Designing a small binder for the strands and loops of a thioesterase domain

A protein surface made of strands and loops poses a mixed chemical problem. Its greasy side chains need cover from water, while its hydroxyls, charges and exposed backbone give up water willingly only when offered a hydrogen bond in return. The target here, a thioesterase domain-containing protein, presents both kinds of chemistry side by side.

The target sequence is: MSNEEHYRKLERMYASAPCNKYYAPTLQVGDGHAELIIPIRSDFFHSAGAVHGTVYFKALDDAAFFAVSSLVDDVFVLTVSFNIYLTRPISEGKMKSIGRVVHRSQRVFVAESEVVDSKGREIARGSGTFIRSTIPLSPEVNYNSIQ

The starting design, a minibinder of 76 residues, is: FFFKELKGVKKMTRMVSPNGQEAYSFEFENPKLLLVVIKNGDNYYAELLDGDDAYEFSSTDFDEVKKFVFEELKKR

Predicted structure:
Amino acid sequence: MSNEEHYRKLERMYASAPCNKYYAPTLQVGDGHAELIIPIRSDFFHSAGAVHGTVYFKALDDAAFFAVSSLVDDVFVLTVSFNIYLTRPISEGKMKSIGRVVHRSQRVFVAESEVVDSKGREIARGSGTFIRSTIPLSPEVNYNSIQ
Amino acid sequence: FFFKELKGVKKMTRMVSPNGQEAYSFEFENPKLLLVVIKNGDNYYAELLDGDDAYEFSSTDFDEVKKFVFEELKKR
Repeated sequence: MSNEEHYRKLERMYASAPCNKYYAPTLQVGDGHAELIIPIRSDFFHSAGAVHGTVYFKALDDAAFFAVSSLVDDVFVLTVSFNIYLTRPISEGKMKSIGRVVHRSQRVFVAESEVVDSKGREIARGSGTFIRSTIPLSPEVNYNSIQ
Repeated sequence: FFFKELKGVKKMTRMVSPNGQEAYSFEFENPKLLLVVIKNGDNYYAELLDGDDAYEFSSTDFDEVKKFVFEELKKR
């Protein structure tokens, strides 16, 4: 299987995840990096009228997670821990999250991510530790070819 | 108990996978270090990340893994 096929399968797996019916994200995976876009909707808002921190975490973790997953073609990856810094509110437009791997070993990965708004301003950043799971990448997790 | 013997831990996280794999993450300050310990059945794996350097060890004997961790931490 080519690296390109792996990235496209990861994107299909992500699109099929039940939680993504709610968030409606788009994902692009490359070699050791990923980009994710979440369009802003008012049902993401807390009582003060801006996007709740849970959506920031979703954007940060998923971008870093799939950056790591791009380097792991046999098993599902798991987030062990994630540090998050929310630096600017957002209430319109879109979140663009960019993840990249900063450390890899046989079983442990560290990846960073940054979220920007439609004007390119940073609104959050984070860093996570990820490990290989024992869950195979297979059709059972929607790791599917087009056919 | 083993994890209580680790000194200087800023943050500790425990995660259990759907298939029962356990992972522990320990963050240290001064110096800044990351220790990850993974248990998968009877297999234990440890990795200490010190800046750009990584030191790893695995064993089915957890006492050997503990020895590795303490010896590496002692060097700092």

Every structure and outcome here is a computer prediction of binding, with nothing measured.

At the start, the binder's strands lie against the target's hydrophobic Leu78, Val80, Val108 and Ile131. Hydrogen bonds reach the target's Asn83, its His103 and Ser105, and its stretch from Arg132 to Thr134. Each variant mutates the binder and is compared with the working design, the best one so far.

The first variant changes Lys11 to Gly in the first strand and Leu34 to Ser in the third. By the model, it is much less likely to bind. Lys11 had hydrogen bonded to the target's Asn83, and Leu34 had grazed its Val110 and Thr129. The variant has no reliable placement on the target. Both mutations remove side-chain bulk and may weaken the binder's sheet, but their effects cannot be separated.

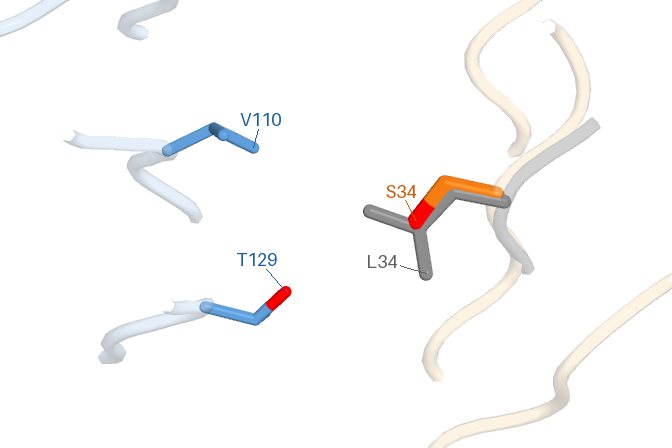
Leu34 to Ser, overlaid on the earlier design's pose near target Val110 and Thr129, with the old side chain gray, the new one orange and target residues blue. These views use one predicted model apiece and draw its polar contacts as dashes; the text follows the consensus of the predictions, so the two can differ.

Ser25 to Asp, in the second strand, makes predicted binding far less likely. The serine sits at the fringe of the target's Val80, Ser81 and Thr129, and with aspartate the model finds no dependable pose. A plausible reason is that a carboxylate loses water here without meeting a positive partner.

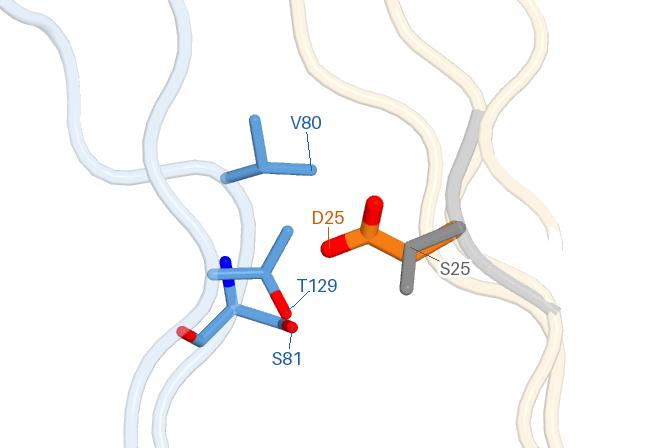
Ser25 to Asp, overlaid on the earlier design's pose near target Val80, Ser81 and Thr129.

Glu47 to Pro in the fourth strand, with Ala54 to Glu in the fifth, gives a variant the model considers much less likely to bind. Glu47 had hydrogen bonded to the target's His103 and Ser105 and rested against its Val108, while Ala54 only brushed that histidine. No convincing complex emerges. Proline lacks the carboxylate and tends to disrupt strands, though the new glutamate may also contribute.

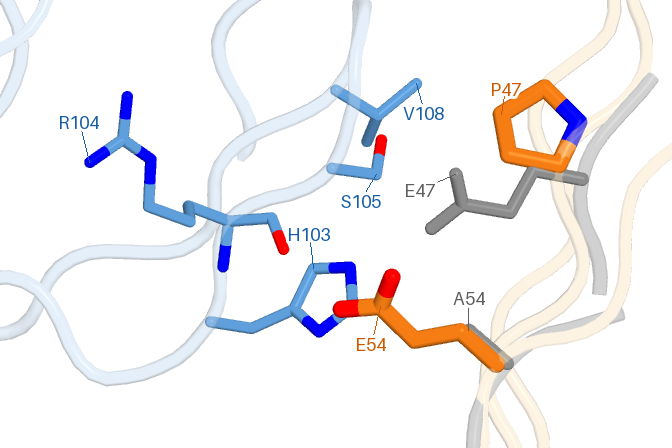
Glu47 to Pro and Ala54 to Glu, overlaid on the earlier design's pose near target His103, Arg104, Ser105 and Val108.

With Met15 to Tyr, in the first strand, the design is predicted to be less likely to bind. Methionine spans the target's Leu78, Val80 and Ile131, whereas tyrosine keeps only Leu78. A flexible chain probably follows this uneven greasy patch better than a rigid ring.

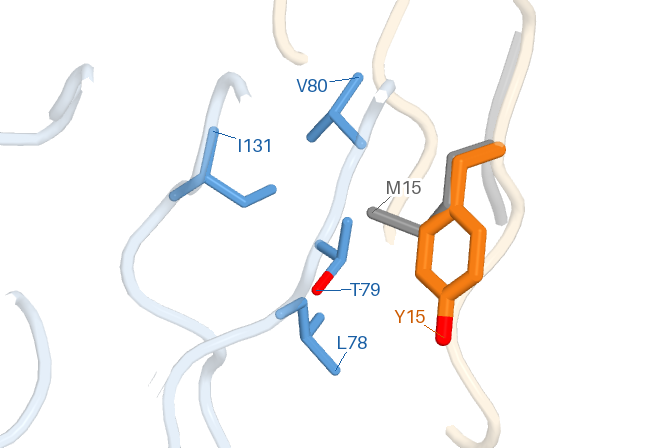
Met15 to Tyr, with target Leu78, Thr79, Val80 and Ile131.

Tyr45 to Trp and Leu49 to Phe, both in the fourth strand, lower the modelled likelihood of binding. Tyr45 had lain against the target's Arg107, and Leu49 against its His103. The larger rings may crowd this edge, but the variant's placement is too uncertain to tell.

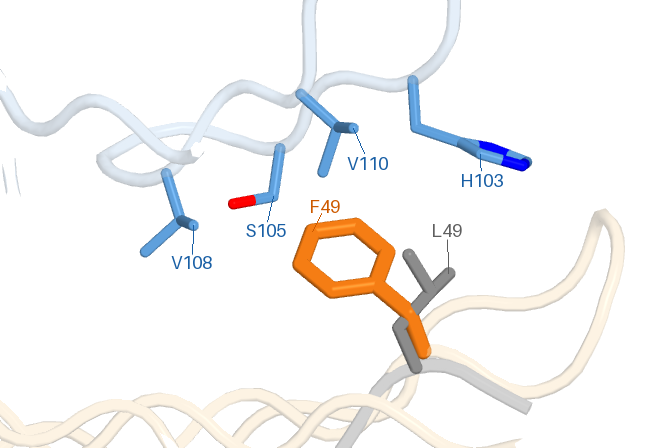
Leu49 to Phe, with target His103, Ser105, Val108 and Val110.

Ser17 to Asp in the first strand and Asn40 to Asp in the third make the design more likely to bind, by the model. Ser17 had only skimmed the target's Leu78. Asp17 presses against it and hydrogen bonds to both the side chain and backbone of target Thr134, as suits a short hydrogen-bond acceptor. Asp40 stays peripheral, near target Arg107 and Thr134, and binder Met15 loses touch with target Ile131. The new bonds suggest Asp17 matters more, although neither mutation is tested alone. Both enter the working design.

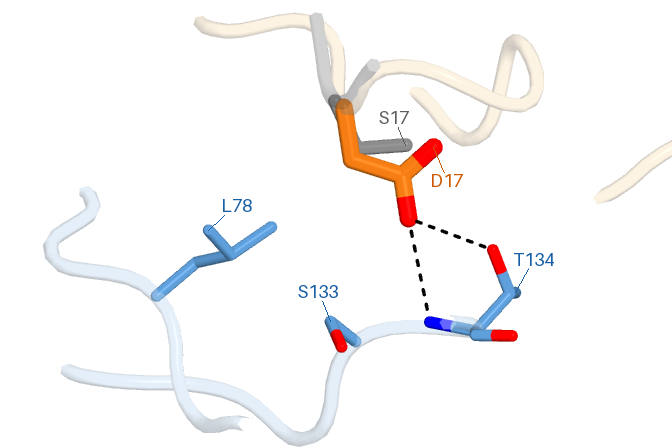
Ser17 to Asp, with target Leu78, Ser133 and Thr134.

Tyr45 to Leu leaves the binder less likely to bind in the prediction. Tyrosine lies against the target's Arg107, while leucine finds no lasting partner. Binder Met15 also trades target Val80 for Ile131. A broad aromatic face suits arginine, and leucine presumably lacks the reach and shape to replace it.

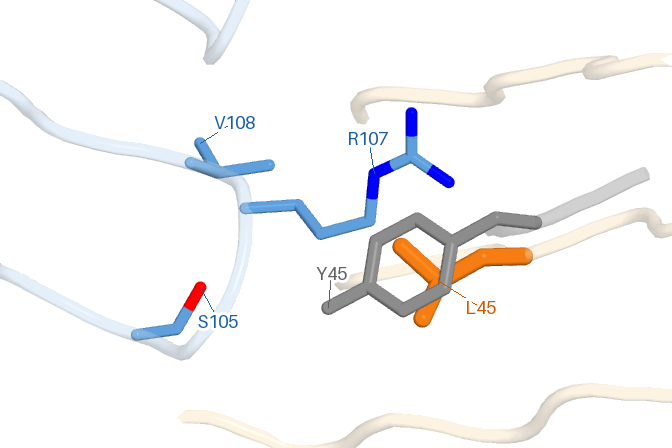
Tyr45 to Leu, with target Ser105, Arg107 and Val108.

For Lys11 to His with Leu49 to His, the model makes binding much less likely. His11 drops the lysine's hydrogen bond to the target's Asn83, although His49 still meets target His103. Binder Glu27 also loses its bond to Asn83, and binder Glu47 its bond to His103. The damage appears spread across the interface and cannot be assigned to either histidine.

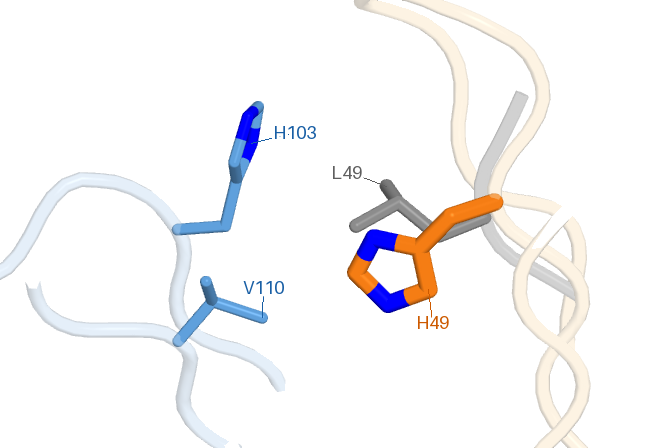
Leu49 to His, with target His103 and Val110.

Met15 to Tyr returns, now alongside Asp17 and Asp40, and this variant is predicted to be far less likely to bind. Methionine had covered the target's Leu78 and Val80, and tyrosine yields no trustworthy pose. Losses in both backgrounds suggest that the ring itself fits poorly.

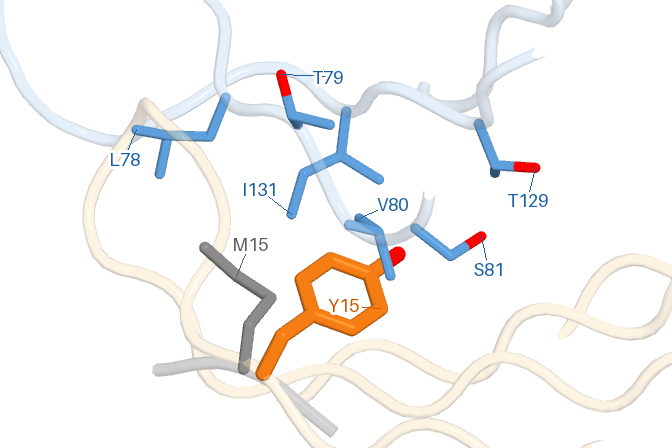
Met15 to Tyr, overlaid on the earlier design's pose near target Leu78, Thr79, Val80, Ser81, Thr129 and Ile131.

Glu47 to Asp makes the design much more likely to bind, according to the model. The shorter side chain gives up the target's His103 but keeps the hydrogen bond to Ser105 and the contact with Val108. It also nestles against Ser105 and bonds to the backbone of target Arg107. Nearby, binder Leu49 now meets target Arg104 and Ser105. Farther off, binder Thr13 shifts from target Ser81 to Val80, while Asp17 and Glu27 release target Leu78 and Asn83, respectively. The charge is unchanged, so the gain probably comes from geometry: one fewer methylene lets the target's loop sit closer. Asp47 joins the working design.

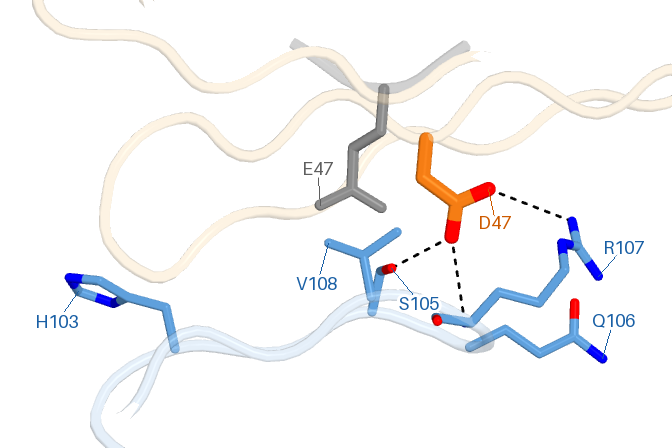
Glu47 to Asp, with target His103, Ser105, Gln106, Arg107 and Val108.

Gln21 to Phe and Ala23 to Gly, both in the second strand, give a design far less likely to bind in the model. Gln21 had hydrogen bonded to the backbone of the target's Arg132 and leaned on its Thr134, while Ala23 lightly touched its Ile131. The model cannot place the variant with any assurance. Phenylalanine's ring cannot replace that bond, and glycine may loosen the strand, so either could be responsible.

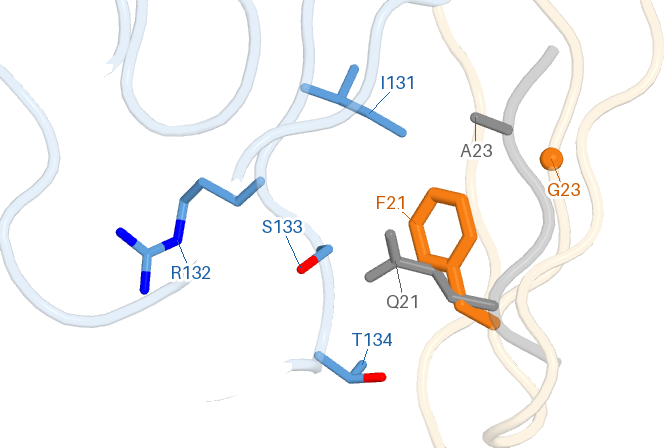
Gln21 to Phe and Ala23 to Gly, with target Ile131, Arg132, Ser133 and Thr134.

After Glu56 to Lys, in the fifth strand, predicted binding is much less likely. Glutamate fits against the target's Ser105 and Gln106 and bonds to the Gln106 backbone, whereas lysine only grazes Gln106. Binder Asp47 loses its bond to the target's Arg107 backbone, and binder Leu49 slips from target Arg104 toward His103. Lysine's amine cannot accept a hydrogen bond, and its charge is probably unwelcome on a loop flanked by arginines.

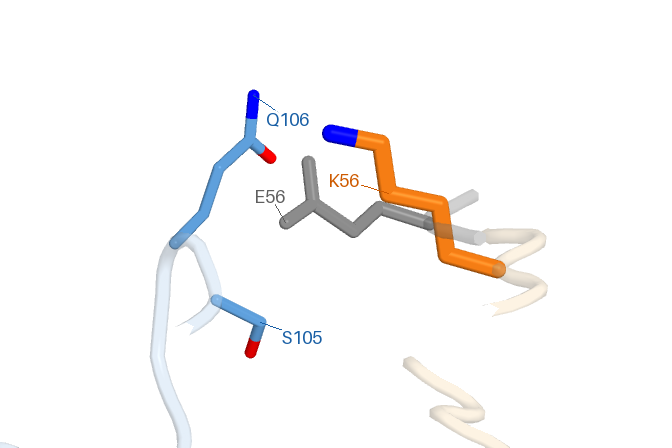
Glu56 to Lys, with target Ser105 and Gln106.

Thr13 to Tyr in the first strand, together with Asp47 to Tyr, is much less likely to bind by the model's estimate. Position 13 moves from the target's Val80 to Ser81. Tyr47 still touches target Ser105 and Val108 but loses the aspartate's hydrogen bonds, and binder Leu49 and Gly51 lose their hold on the same region. New interactions appear, including a salt bridge from binder Asp40 to target Arg107, yet they evidently do not compensate. The lost loop bonds are a likely cause, though Tyr13 may share the blame.

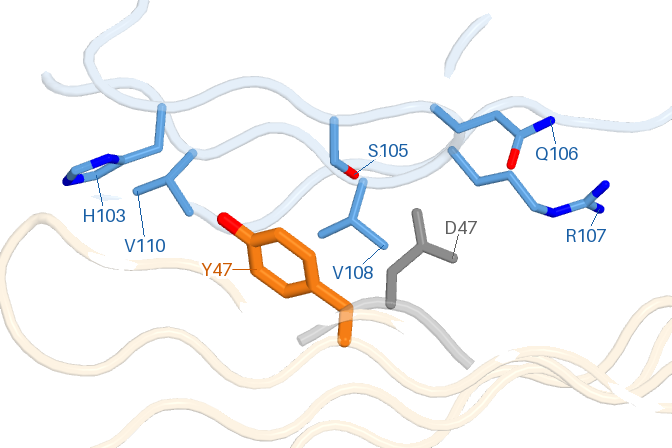
Asp47 to Tyr, with target His103, Ser105, Gln106, Arg107, Val108 and Val110.

Asp47 to Thr with Leu49 to Ile sharply reduces the computed likelihood of binding. Thr47 retains only the target's Val108, and Ile49 meets His103 instead of Arg104 and Ser105. Binder Asp52 loses its bond to target His103, while Ala54 and Glu56 part from target Ser105. The pattern suggests that these branched replacements, one or both, disturb the fit of the whole loop.

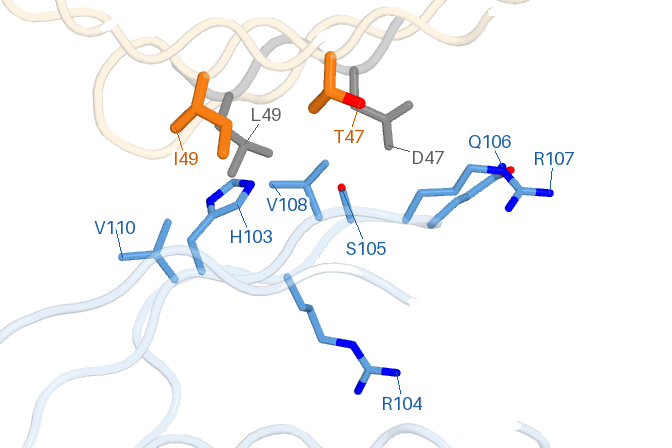
Asp47 to Thr and Leu49 to Ile, with target His103 through Val108 and Val110.

Asp52 to Pro, in a binder loop, and Glu56 to Trp make binding less likely in the model. Proline gives up the hydrogen bond to the target's His103. Tryptophan rests against target Gln106 but loses the bond to its backbone and the contact with Ser105. Binder Asp47 picks up that backbone bond, perhaps limiting the cost, while Leu49 again trades target Arg104 for His103.

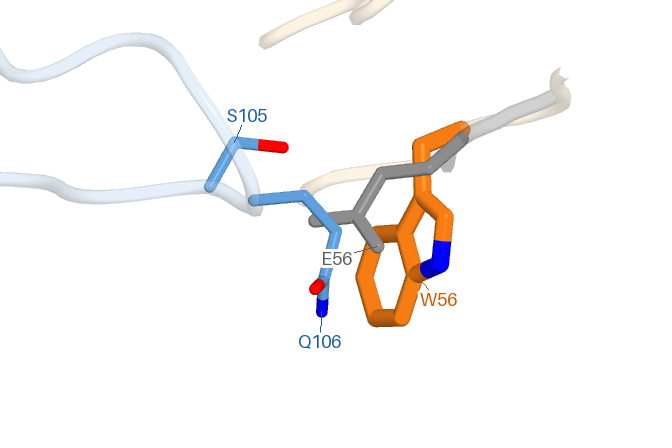
Glu56 to Trp, with target Ser105 and Gln106.

With Ser25 to Thr and Val65 to Leu, the model finds the design more likely to bind. Ser25 had brushed the target's Val80 and Thr129, and Thr25 brushes only Val80. Position 65, in the binder's helix, has no sustained target contact either way, and binder Thr13 loses target Val80. The contacts do not explain the gain. Threonine favors strands and leucine favors helices, so a steadier fold is one possibility. Both mutations are carried forward.

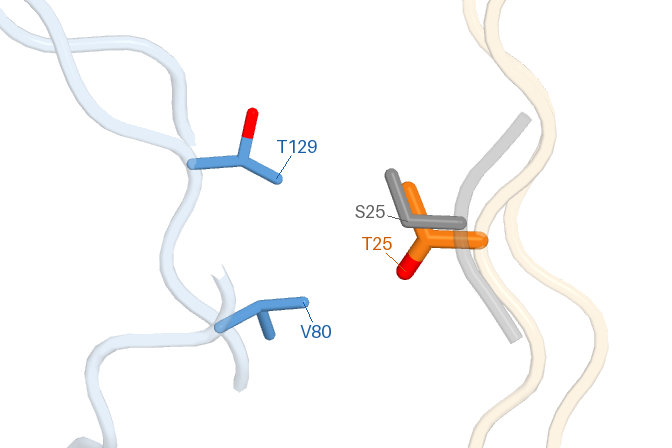
Ser25 to Thr, with target Val80 and Thr129.

Met15 to Leu, paired with Ile38 to Thr in the third strand, is less likely to bind in the prediction. Leucine preserves methionine's contacts with the target's Leu78, Val80 and Ile131. Threonine, however, draws away from target Arg107, which isoleucine had supported. Binder Asp47 loses its bond to that arginine's backbone, although Gln21 gains a bond to the arginine. This points toward position 38 without clearing Leu15.

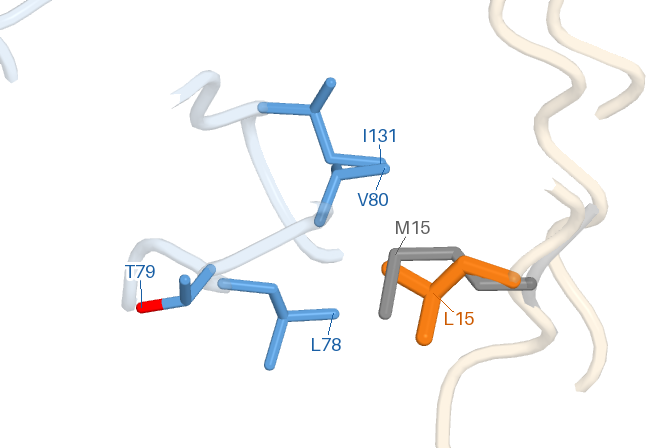
Met15 to Leu, with target Leu78, Thr79, Val80 and Ile131.

The best design overall carries Ser17 to Asp, Ser25 to Thr, Asn40 to Asp, Glu47 to Asp and Val65 to Leu. The model places it confidently and considers it much more likely to bind than the start.

Its sequence is: FFFKELKGVKKMTRMVDPNGQEAYTFEFENPKLLLVVIKDGDNYYADLLDGDDAYEFSSTDFDELKKFVFEELKKR

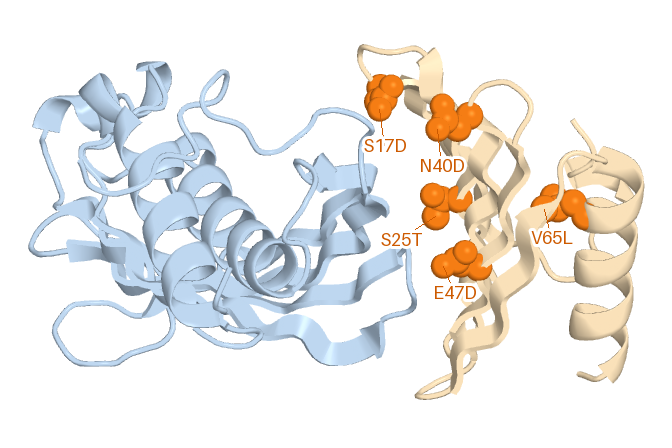
The final complex, with the target pale blue, the binder pale orange and side chains that differ from the start as orange spheres.

Above all, the predictions favor a close polar fit to the target's stretch from His103 to Val108. Binder position 47 does best as a short carboxylate bonding to Ser105 and the Arg107 backbone, and position 56 as an acidic partner for the Gln106 backbone. Around them, the binder's Tyr45 and Ile38 support target Arg107, Val36 covers Val108, Leu49 rests against Arg104 and Ser105, and Gly51 and Asp52 bond to His103.

Elsewhere, the model favors an adaptable hydrophobic side chain such as Met15 over the target's Leu78, Val80 and Ile131. The target's Arg132 backbone and Thr134 call for hydrogen-bonding partners, supplied by binder Asp17, Asn19 and Gln21, with Pro18 against target Ile135. Binder position 25 appears to prefer a small, neutral residue. The clearest things to avoid, by these predictions, are tyrosine at binder position 15, a negative charge at 25, leucine in place of the ring at 45 and a positive charge at 56.